User: One residue stands out on the surface patch considered here: a loop aspartate, negatively charged, on the DUF6593 domain-containing protein from Phanerochaete. What does a nanobody need in order to bind around it? The sequences, each numbered straight along its chain, are these.
Target: MDLIMSHSDPLKTELSTPDGRVLYSVSTPFKLSNCTTKILKYTPNDGVPEPSGSMQEVARINWHSIHPTRIIYNGQIMEVDKFLPRAGRFTDSRTFVGPDGRTYKWELSRAWHLDVDGEQPTTVVKYHYDNIFTRKKARLEVDASALDILDLIVVTWIYMEKTLRDTIAAASAA
Starting nanobody: EVQLVESGGGVVQPGGSLRLSCVASRIDVGSRIMAWYRQTPGNQRDWLATIMTSGSTFYADSVKGRFTVSRDNAKNTVYLQMNSLRPEDTALYYCRDWLFGYWGQGTLVTVSS

This is the structural model for those sequences.
């Protein structure tokens, strides 16, 4: 399944199916400090068209410059370094244990991709940047085997992508 | 404060069955990812089964086909049906919200001939 981004900014976008149905709305109201990103999910109501149907906040991310960033998922506080620890002290890769007991790992190549451990690691999510030359929109490509954790994929990808873009921005300003 | 109370443990012969219950307060089990774990003395807790908010279920290989997780939202209760019990299933059994982290007292299951 592809989740197509309406905008390339992970903090201010909609994520839609290829047929144009919006599944997630991501917003980050401007603040001078300690911004909060809210992630809403459209819940289907017996054929009622989205996005006018039921919208439910599934997560928020409390960004902080001094204190650890926290993810609130279904009303529960998840400290990022506890839930999504770094895979090692010299990498930006992070892991989480899914509700299926498997370890998932965000790895960076040209873009973030999510691998699940086994005898051979399997890629279950790939992020694709937009392409201005082909006019293709950015998207998350999610394997069918990972659709049961789609909310966690979206939330953790936003964290990983924003953190990456902040690092790139800081390096460019130097 | 969230409370999860496990019950239904006991002594059973190999090949027998038990149904464990986990009654929740101050959370709605239908809106949470709920999981069962077990622990033997001197070992870390092992994940057994998960029920998603969608109703989808996942099982550890050691219990797949023998254990079934379910829930009753009206009773705010999660169940673990354990069939074809083996001596290695002897443990303290815990339920919890997959994300939210207090461990209760658990319920003891003893499988012995």
């Amino acid at each position: 399944m592809d989740l197509i981004m309406s905008h390339s900014d992970p903090l201010k976008t909609e994520l839609s199916t290829p047929d144009g149905r919006v599944l997630y709305s991501v917003s980050t109201p401007f603040k001078l400090s300690n911004c909060t990103t809210k992630i809403l999910k459209y819940t289907p109501n017996d054929g009622v068209p989205e996005p006018s149907g039921s919208m439910q906040e599934v997560a928020r991310i409390n960004w902080h410059s001094i204190h650890p960033t926290r993810i609130i998922y279904n009303g529960q506080i998840m400290e990022v370094d506890k839930f999504l620890p770094r895979a090692g002290r010299f990498t930006d890769s992070r892991t989480f244990v899914g509700p299926d007991g498997r370890t998932y790992k965000w790895e960076l190549s040209r873009a973030w991709h999510l691998d699940v451990d086994g005898e051979q690691p399997t890629t279950v999510v790939k992020y694709h940047y937009d392409n201005i030359f082909t006019r293709k929109k950015a998207r998350l490509e999610v394997d069918a085997s990972a659709l049961d954790i789609l909310d966690l994929i979206v939330v953790t990808w936003i964290y990983m992508e924003k953190t990456l873009r902040d690092t790139i921005a800081a390096a460019s300003a130097a | 404060e969230v409370q999860l109370v496990e019950s239904g443990g006991g002594v059973v012969q190999p090949g027998g069955s038990l149904r464990l219950s986990c009654v929740a307060s101050r959370i709605d089990v239908g809106s949470r990812i709920m999981a069962w774990y077990r622990q033997t003395p001197g070992n870390q807790r092992d994940w057994l089964a998960t029920i998603m908010t969608s109703g989808s279920t996942f099982y550890a290989d050691s219990v797949k086909g023998r254990f079934t997780v379910s829930r009753d939202n009206a009773k705010n209760t999660v169940y673990l049906q354990m069939n074809s019990l083996r001596p290695e299933d002897t443990a303290l059994y815990y339920c919890r919200d997959w994300l939210f982290g207090y461990w209760g007292q658990g319920t003891l299951v003893t499988v012995s001939s």

Advisor: That aspartate is the target's D148. Around it lie the target's Y73, N74 and Q76, the loop residues P99 and D100, and the helix residues F83 and L152, so the patch mixes greasy, polar and charged surface. Nothing here has been measured: the structures and the effects on binding are all computed. The starting nanobody has no pose the model trusts, so its own contacts can't be read.

User: Start with CDR1. I33L swaps one greasy side chain for another of the same size but a different shape. What happens?

Advisor: Computed binding goes down, so the starting nanobody remains the current lead. Neither version has a dependable pose, so no contact explains the drop.

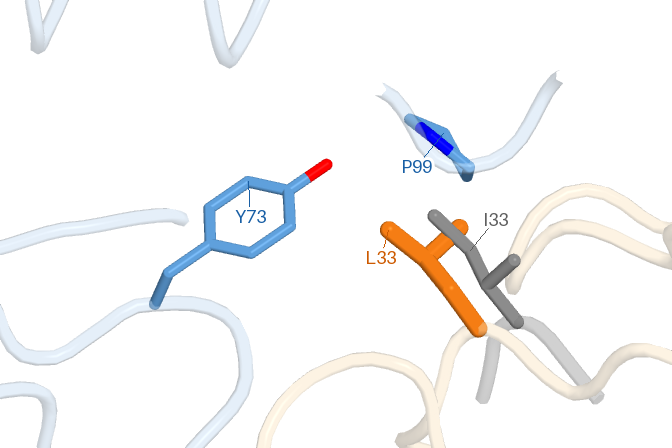
Close-up of I33L with the target's Y73 and P99; the old side chain is gray, the new one orange and the target's residues blue. In every panel, a dashed line is a polar contact in that particular model; only those that persist from model to model count as bonds in the text.

User: Next, R32E in CDR1 together with F100L in CDR3. The first turns a positive charge negative, and the second replaces an aromatic ring with a smaller aliphatic chain.

Advisor: This pair is predicted to weaken binding, and the lead is unchanged. Again there are no reliable contacts to compare, and the two edits can't be told apart.

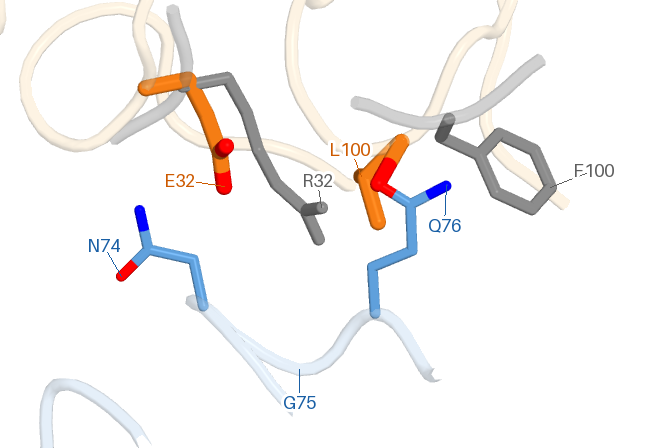
Close-up of R32E and F100L with the target's N74, G75 and Q76.

User: What about S56R in CDR2 with F100M in CDR3? One puts a long, positively charged side chain where a small polar one was; the other trades the ring for a flexible chain.

Advisor: Computed binding goes up, and this design becomes the current lead. The model now settles on a clear pose, in which R56 lies against the target's D148 and forms a salt bridge with it. Opposite charges offer a likely reason. M100 has no lasting contact with the target, but its share of the gain can't be ruled out, since the edits came together.

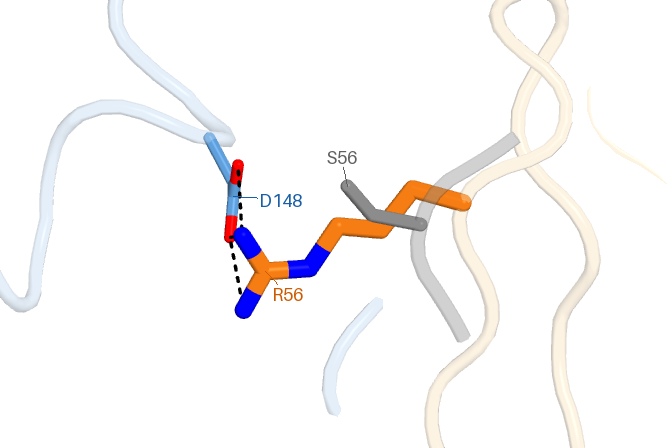
Close-up of S56R with the target's D148.

User: With a pose to read, take F58Y in CDR2 and W98D in CDR3. Y58 would keep the ring and add a hydroxyl, while D98 would replace a large aromatic with a small acid.

Advisor: The pair is predicted to weaken binding severely, so the lead stays. In the lead, F58 sits against the target's D100 and D148, while W98 covers its F83, G98, P99 and L152. The variant loses its trusted pose. A small charged group is probably a poor substitute for W98 on such greasy surface, though F58Y may contribute.

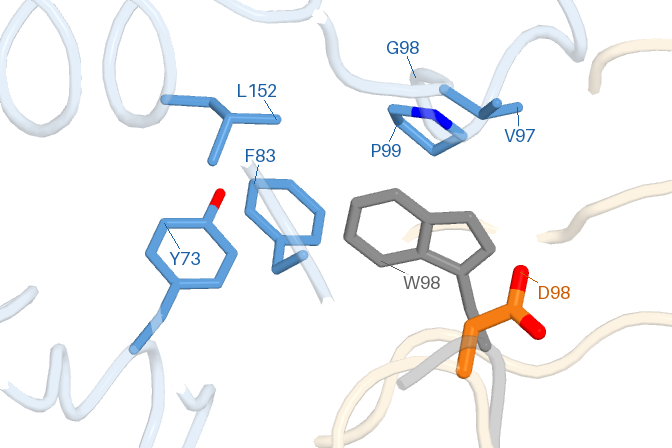
Close-up of W98D, the variant laid onto the earlier design's pose, with the target's Y73, F83, V97, G98, P99 and L152.

User: Now R32T in CDR1 with F58L in CDR2: a long charged chain becomes short and polar, and a ring becomes aliphatic.

Advisor: Computed binding goes down, and the edits are not kept. R32 had been resting against the target's Q76, and F58 against D100 and D148; neither contact can be confirmed in the variant. T32 has less reach and L58 has no ring, but the step doesn't say which matters more.

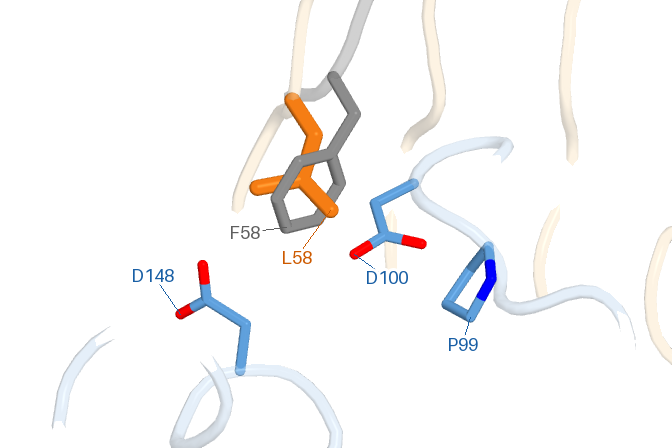
Close-up of F58L with the target's P99, D100 and D148.

User: Then a single edit, G101I in CDR3, which gives a residue with no side chain a bulky greasy one.

Advisor: There is practically no change in computed binding, and G101 stays in the lead. Neither G101 nor I101 holds a steady contact with the target in this pose, which fits the flat result.

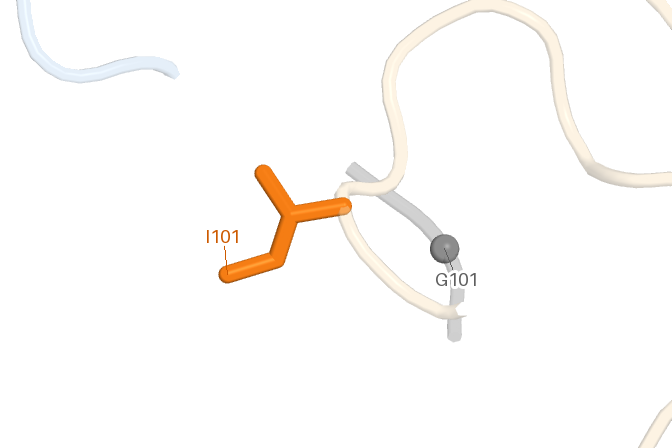
Close-up of G101I; no target residue is close enough to be drawn.

User: How about R32N with F58S? Both replacements are short and polar.

Advisor: Binding is predicted to weaken greatly, and the lead holds. The same contacts are at stake as with R32T and F58L: R32 on the target's Q76, F58 on its D100 and D148. The model again loses its clear pose. S58 is too small to fill the space of a ring, a plausible part of the loss, but R32N changed as well.

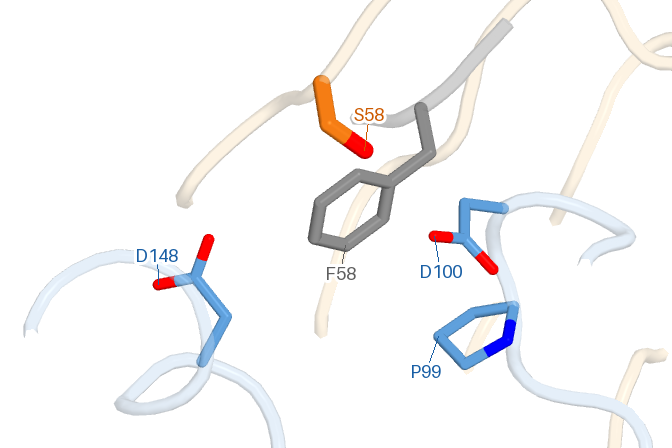
Close-up of F58S with the target's P99, D100 and D148.

User: Two CDR2 edits next: T50S, which trims a methyl group but keeps the hydroxyl, and R56L, which removes the positive charge.

Advisor: Computed binding stays about level, so neither edit is carried forward. S50 keeps what T50 had, a hydrogen bond to the backbone of the target's P99 and contact with that residue. L56 loses the salt bridge and only grazes D148. That puts a limit on the salt bridge's apparent value, unless T50S offsets its loss.

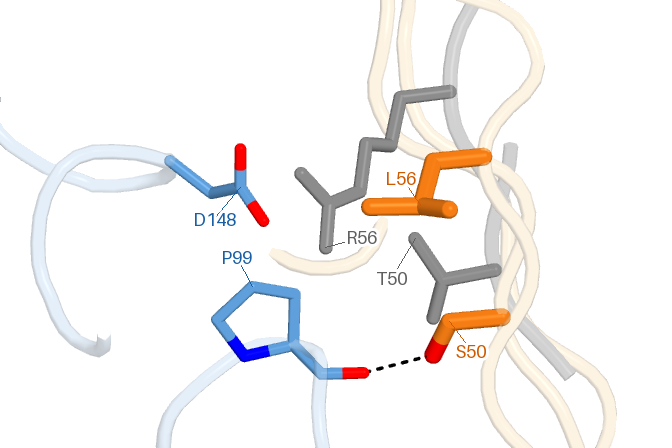
Close-up of T50S and R56L with the target's P99 and D148.

User: And F58S with W98F? The CDR3 edit keeps an aromatic side chain, only a smaller one.

Advisor: This combination is predicted to weaken binding by a wide margin, and the lead is unchanged. F58's place on D100 and D148 and W98's on F83, G98, P99 and L152 can no longer be relied on. F98 has less surface to offer than W98, but S58 could account for much of the damage.

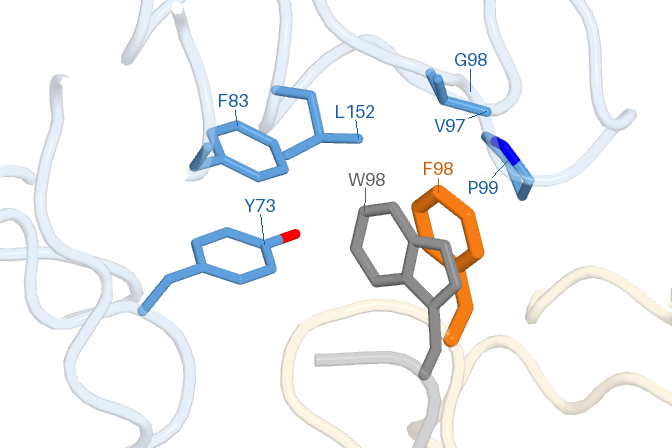
Close-up of W98F with the target's Y73, F83, V97, G98, P99 and L152.

User: Try R32T again, this time with R56Y. Both positive charges go, and position 56 gains a ring.

Advisor: Computed binding falls steeply, and both arginines stay in the lead. R32 loses its contact with the target's Q76, and R56 its salt bridge with D148, as the pose becomes unreliable. Y56 can't replace the charge pairing, yet L56 couldn't either and cost little beside T50S. The missing charge alone is therefore a weak explanation.

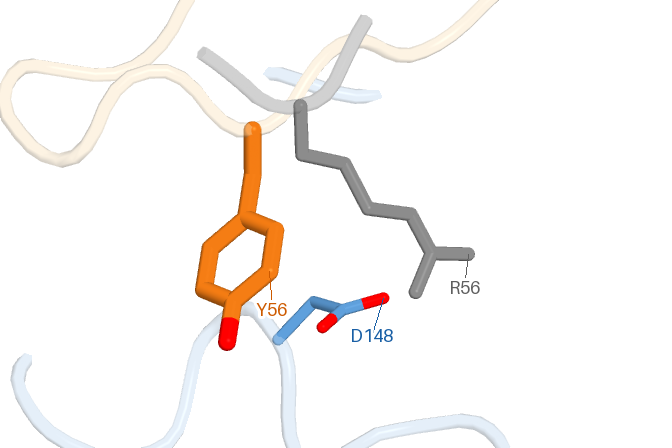
Close-up of R56Y with the target's D148.

User: D97L in CDR3 is a lone edit: a small acid becomes a greasy side chain. D97 currently hydrogen-bonds to the target's Q76.

Advisor: It is predicted to strengthen binding greatly, and D97L joins the current lead. L97 gives up the hydrogen bond but rests against the same Q76. Nearby, R32 now touches the target's N74, and I33 touches Y73 and makes a backbone hydrogen bond to N74. In exchange, W98 loses F83 and L99 loses Q76. Burying a greasy side chain generally costs less than burying a charged one, which may be part of the reason.

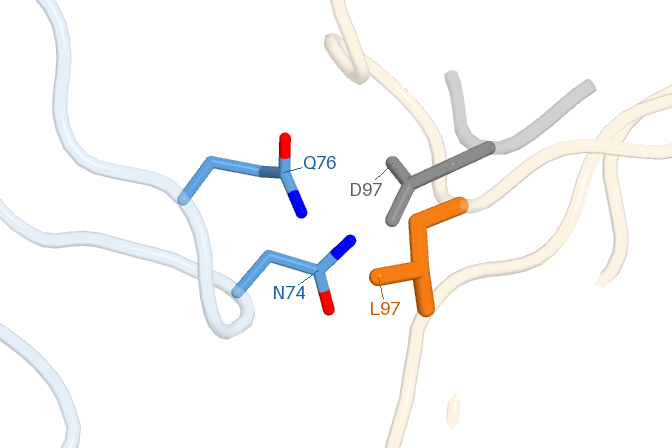
Close-up of D97L with the target's N74 and Q76.

User: On that new lead, consider T50L in CDR2 with W98Q in CDR3. One swaps a hydroxyl for a greasy chain, the other an aromatic for a polar amide.

Advisor: Computed binding drops sharply, and the lead stays as it was. T50 had its hydrogen bond to the backbone of the target's P99, which L50 has no side-chain group to make. W98 had been covering Y73, G98, P99 and L152, and Q98 lacks its broad aromatic surface. Either loss could matter, and the variant has no pose clear enough to decide.

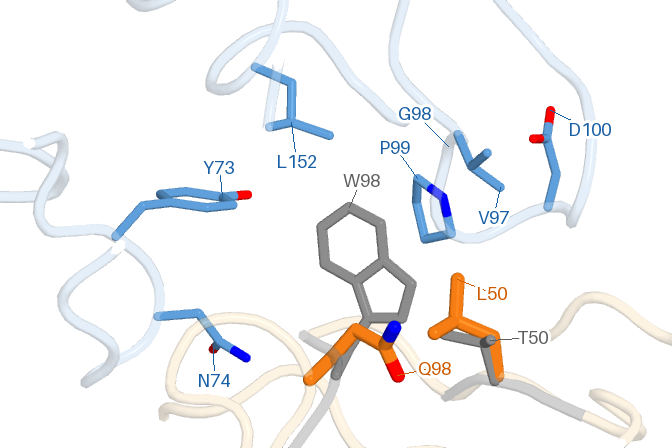
Close-up of W98Q and T50L, the variant laid onto the earlier design's pose, with the target's Y73, N74, V97, G98, P99, D100 and L152.

User: What if both changes are aromatic: I33F in CDR1 and W98F in CDR3?

Advisor: Binding is predicted to weaken greatly, so I33 and W98 remain. Here the pose survives. F33 and F98 both keep their backbone hydrogen bonds to the target's N74, and F98 adds one to Q76. But F98 no longer reaches Y73 or L152, and F33 trades Y73 for P99. The smaller ring at 98 may explain part of the fall; the contacts don't account for its full size.

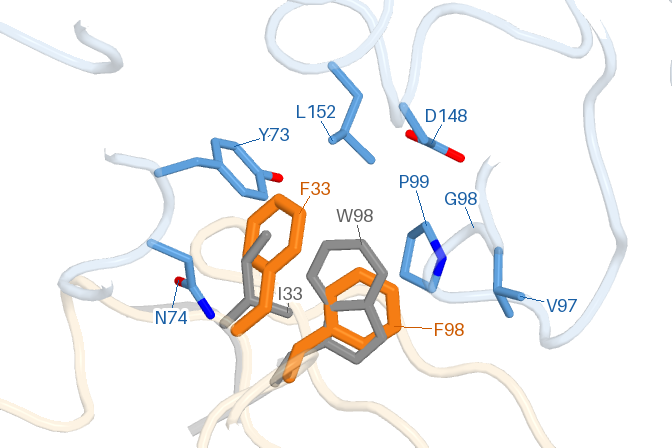
Close-up of W98F and I33F with the target's Y73, N74, V97, G98, P99, D148 and L152.

User: Next come F58N in CDR2 and L99I in CDR3. L99 currently sits against the target's M78 and F83, and I99 would be just as greasy.

Advisor: Computed binding goes down by a large amount, and the lead is kept. No contact at either position can be trusted in the variant. L99I is the milder change, so the swap of F58's ring for a small polar amide is the likelier cause, though the step doesn't separate them.

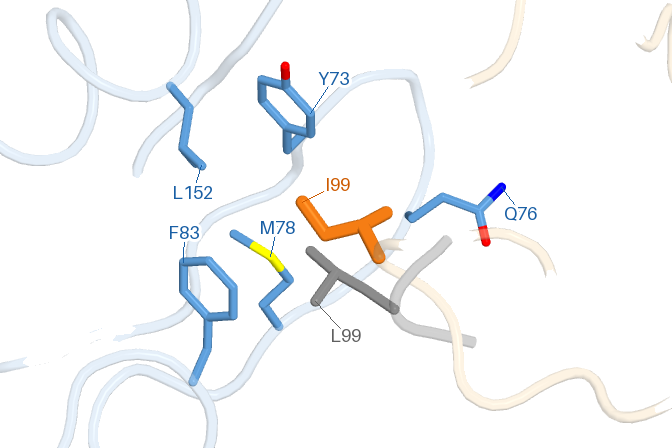
Close-up of L99I with the target's Y73, Q76, M78, F83 and L152.

User: Position 99 again, now as L99P, along with G101I. Proline is smaller and stiffens the chain.

Advisor: The pair is predicted to strengthen binding, and it becomes the current lead. The binder's P99 still touches the target's M78 and F83 and gains a backbone hydrogen bond to Q76. I101 now rests against Q76, which G101 hardly met, and W98 regains F83, while M100 lets go of Q76. G101I alone made no difference in an earlier lead, but the loop has changed since, so the credit stays shared.

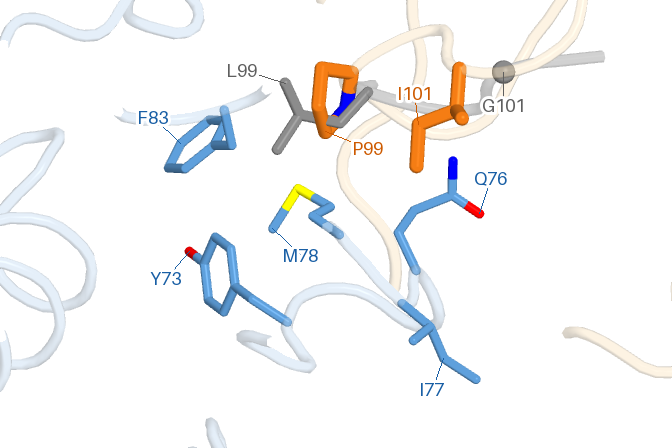
Close-up of L99P and G101I with the target's Y73, Q76, I77, M78 and F83.

User: And W98G with P99L, which strips one side chain away and puts leucine back at 99?

Advisor: Computed binding collapses, and neither edit is adopted. W98 had been touching the target's Y73, F83, G98, P99 and L152, and G98 in the binder has no side chain to do so. Since L99 was present in earlier leads, losing W98 is the likelier cause, though the two edits remain unseparated.

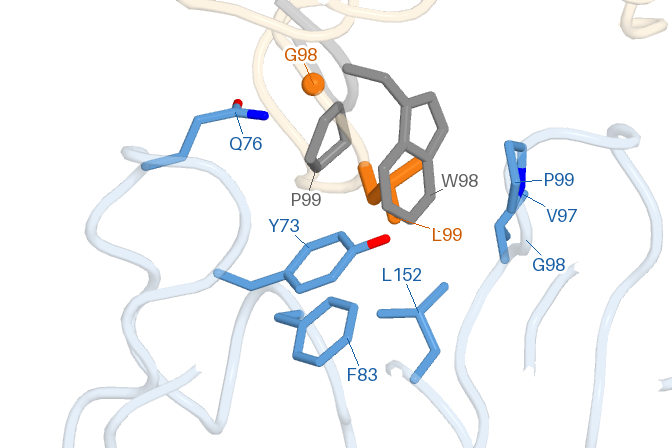
Close-up of P99L and W98G with the target's Y73, Q76, F83, V97, G98, P99 and L152.

User: So which design finishes best, and how does it differ from the start?

Advisor: It is the lead carrying S56R, D97L, L99P, F100M and G101I, with computed binding far above the starting nanobody's.
Final nanobody: EVQLVESGGGVVQPGGSLRLSCVASRIDVGSRIMAWYRQTPGNQRDWLATIMTSGRTFYADSVKGRFTVSRDNAKNTVYLQMNSLRPEDTALYYCRLWPMIYWGQGTLVTVSS

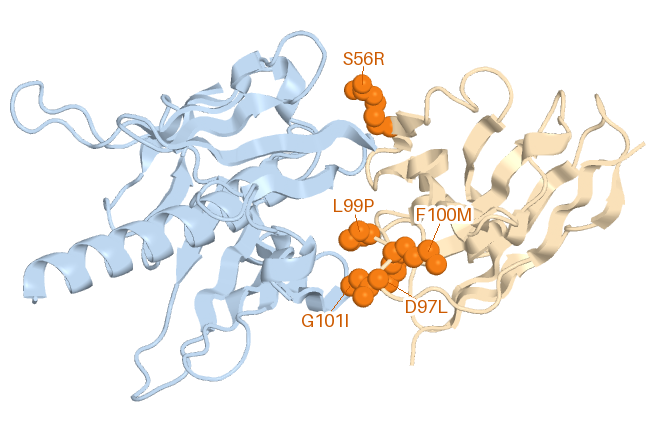
The whole final complex, target in pale blue and binder in pale orange, with the side chains that differ from the start as orange spheres.

User: What does this target want from a binder, then?

Advisor: The predictions favor a large aromatic at the centre of CDR3. W98 spans the target's Y73, F83, G98, P99 and L152, and every design that replaced it, with D, F, Q or G, fell far behind, though always alongside a second edit. Beside it, a greasy residue at 97 is the best-supported change, because D97L was tested alone. P99 and I101 add contacts with M78, F83 and Q76, but their gain was shared.

In CDR2, the predictions favor keeping the ring of F58 against D100 and D148; L, S, N and even Y all appeared in weaker designs, never alone. At 50, a small side chain with a hydroxyl suits the backbone of the target's P99: S was tolerated, while L came with a large loss. R56 pairs sensibly with D148, but its worth is uncertain, since L56 cost little and Y56 appeared in a much weaker design.

In CDR1, the predictions favor keeping R32 and I33, with the evidence for R32 always tied to other edits. Above all, avoid small or polar replacements at 98 and 58, and an acid at 97.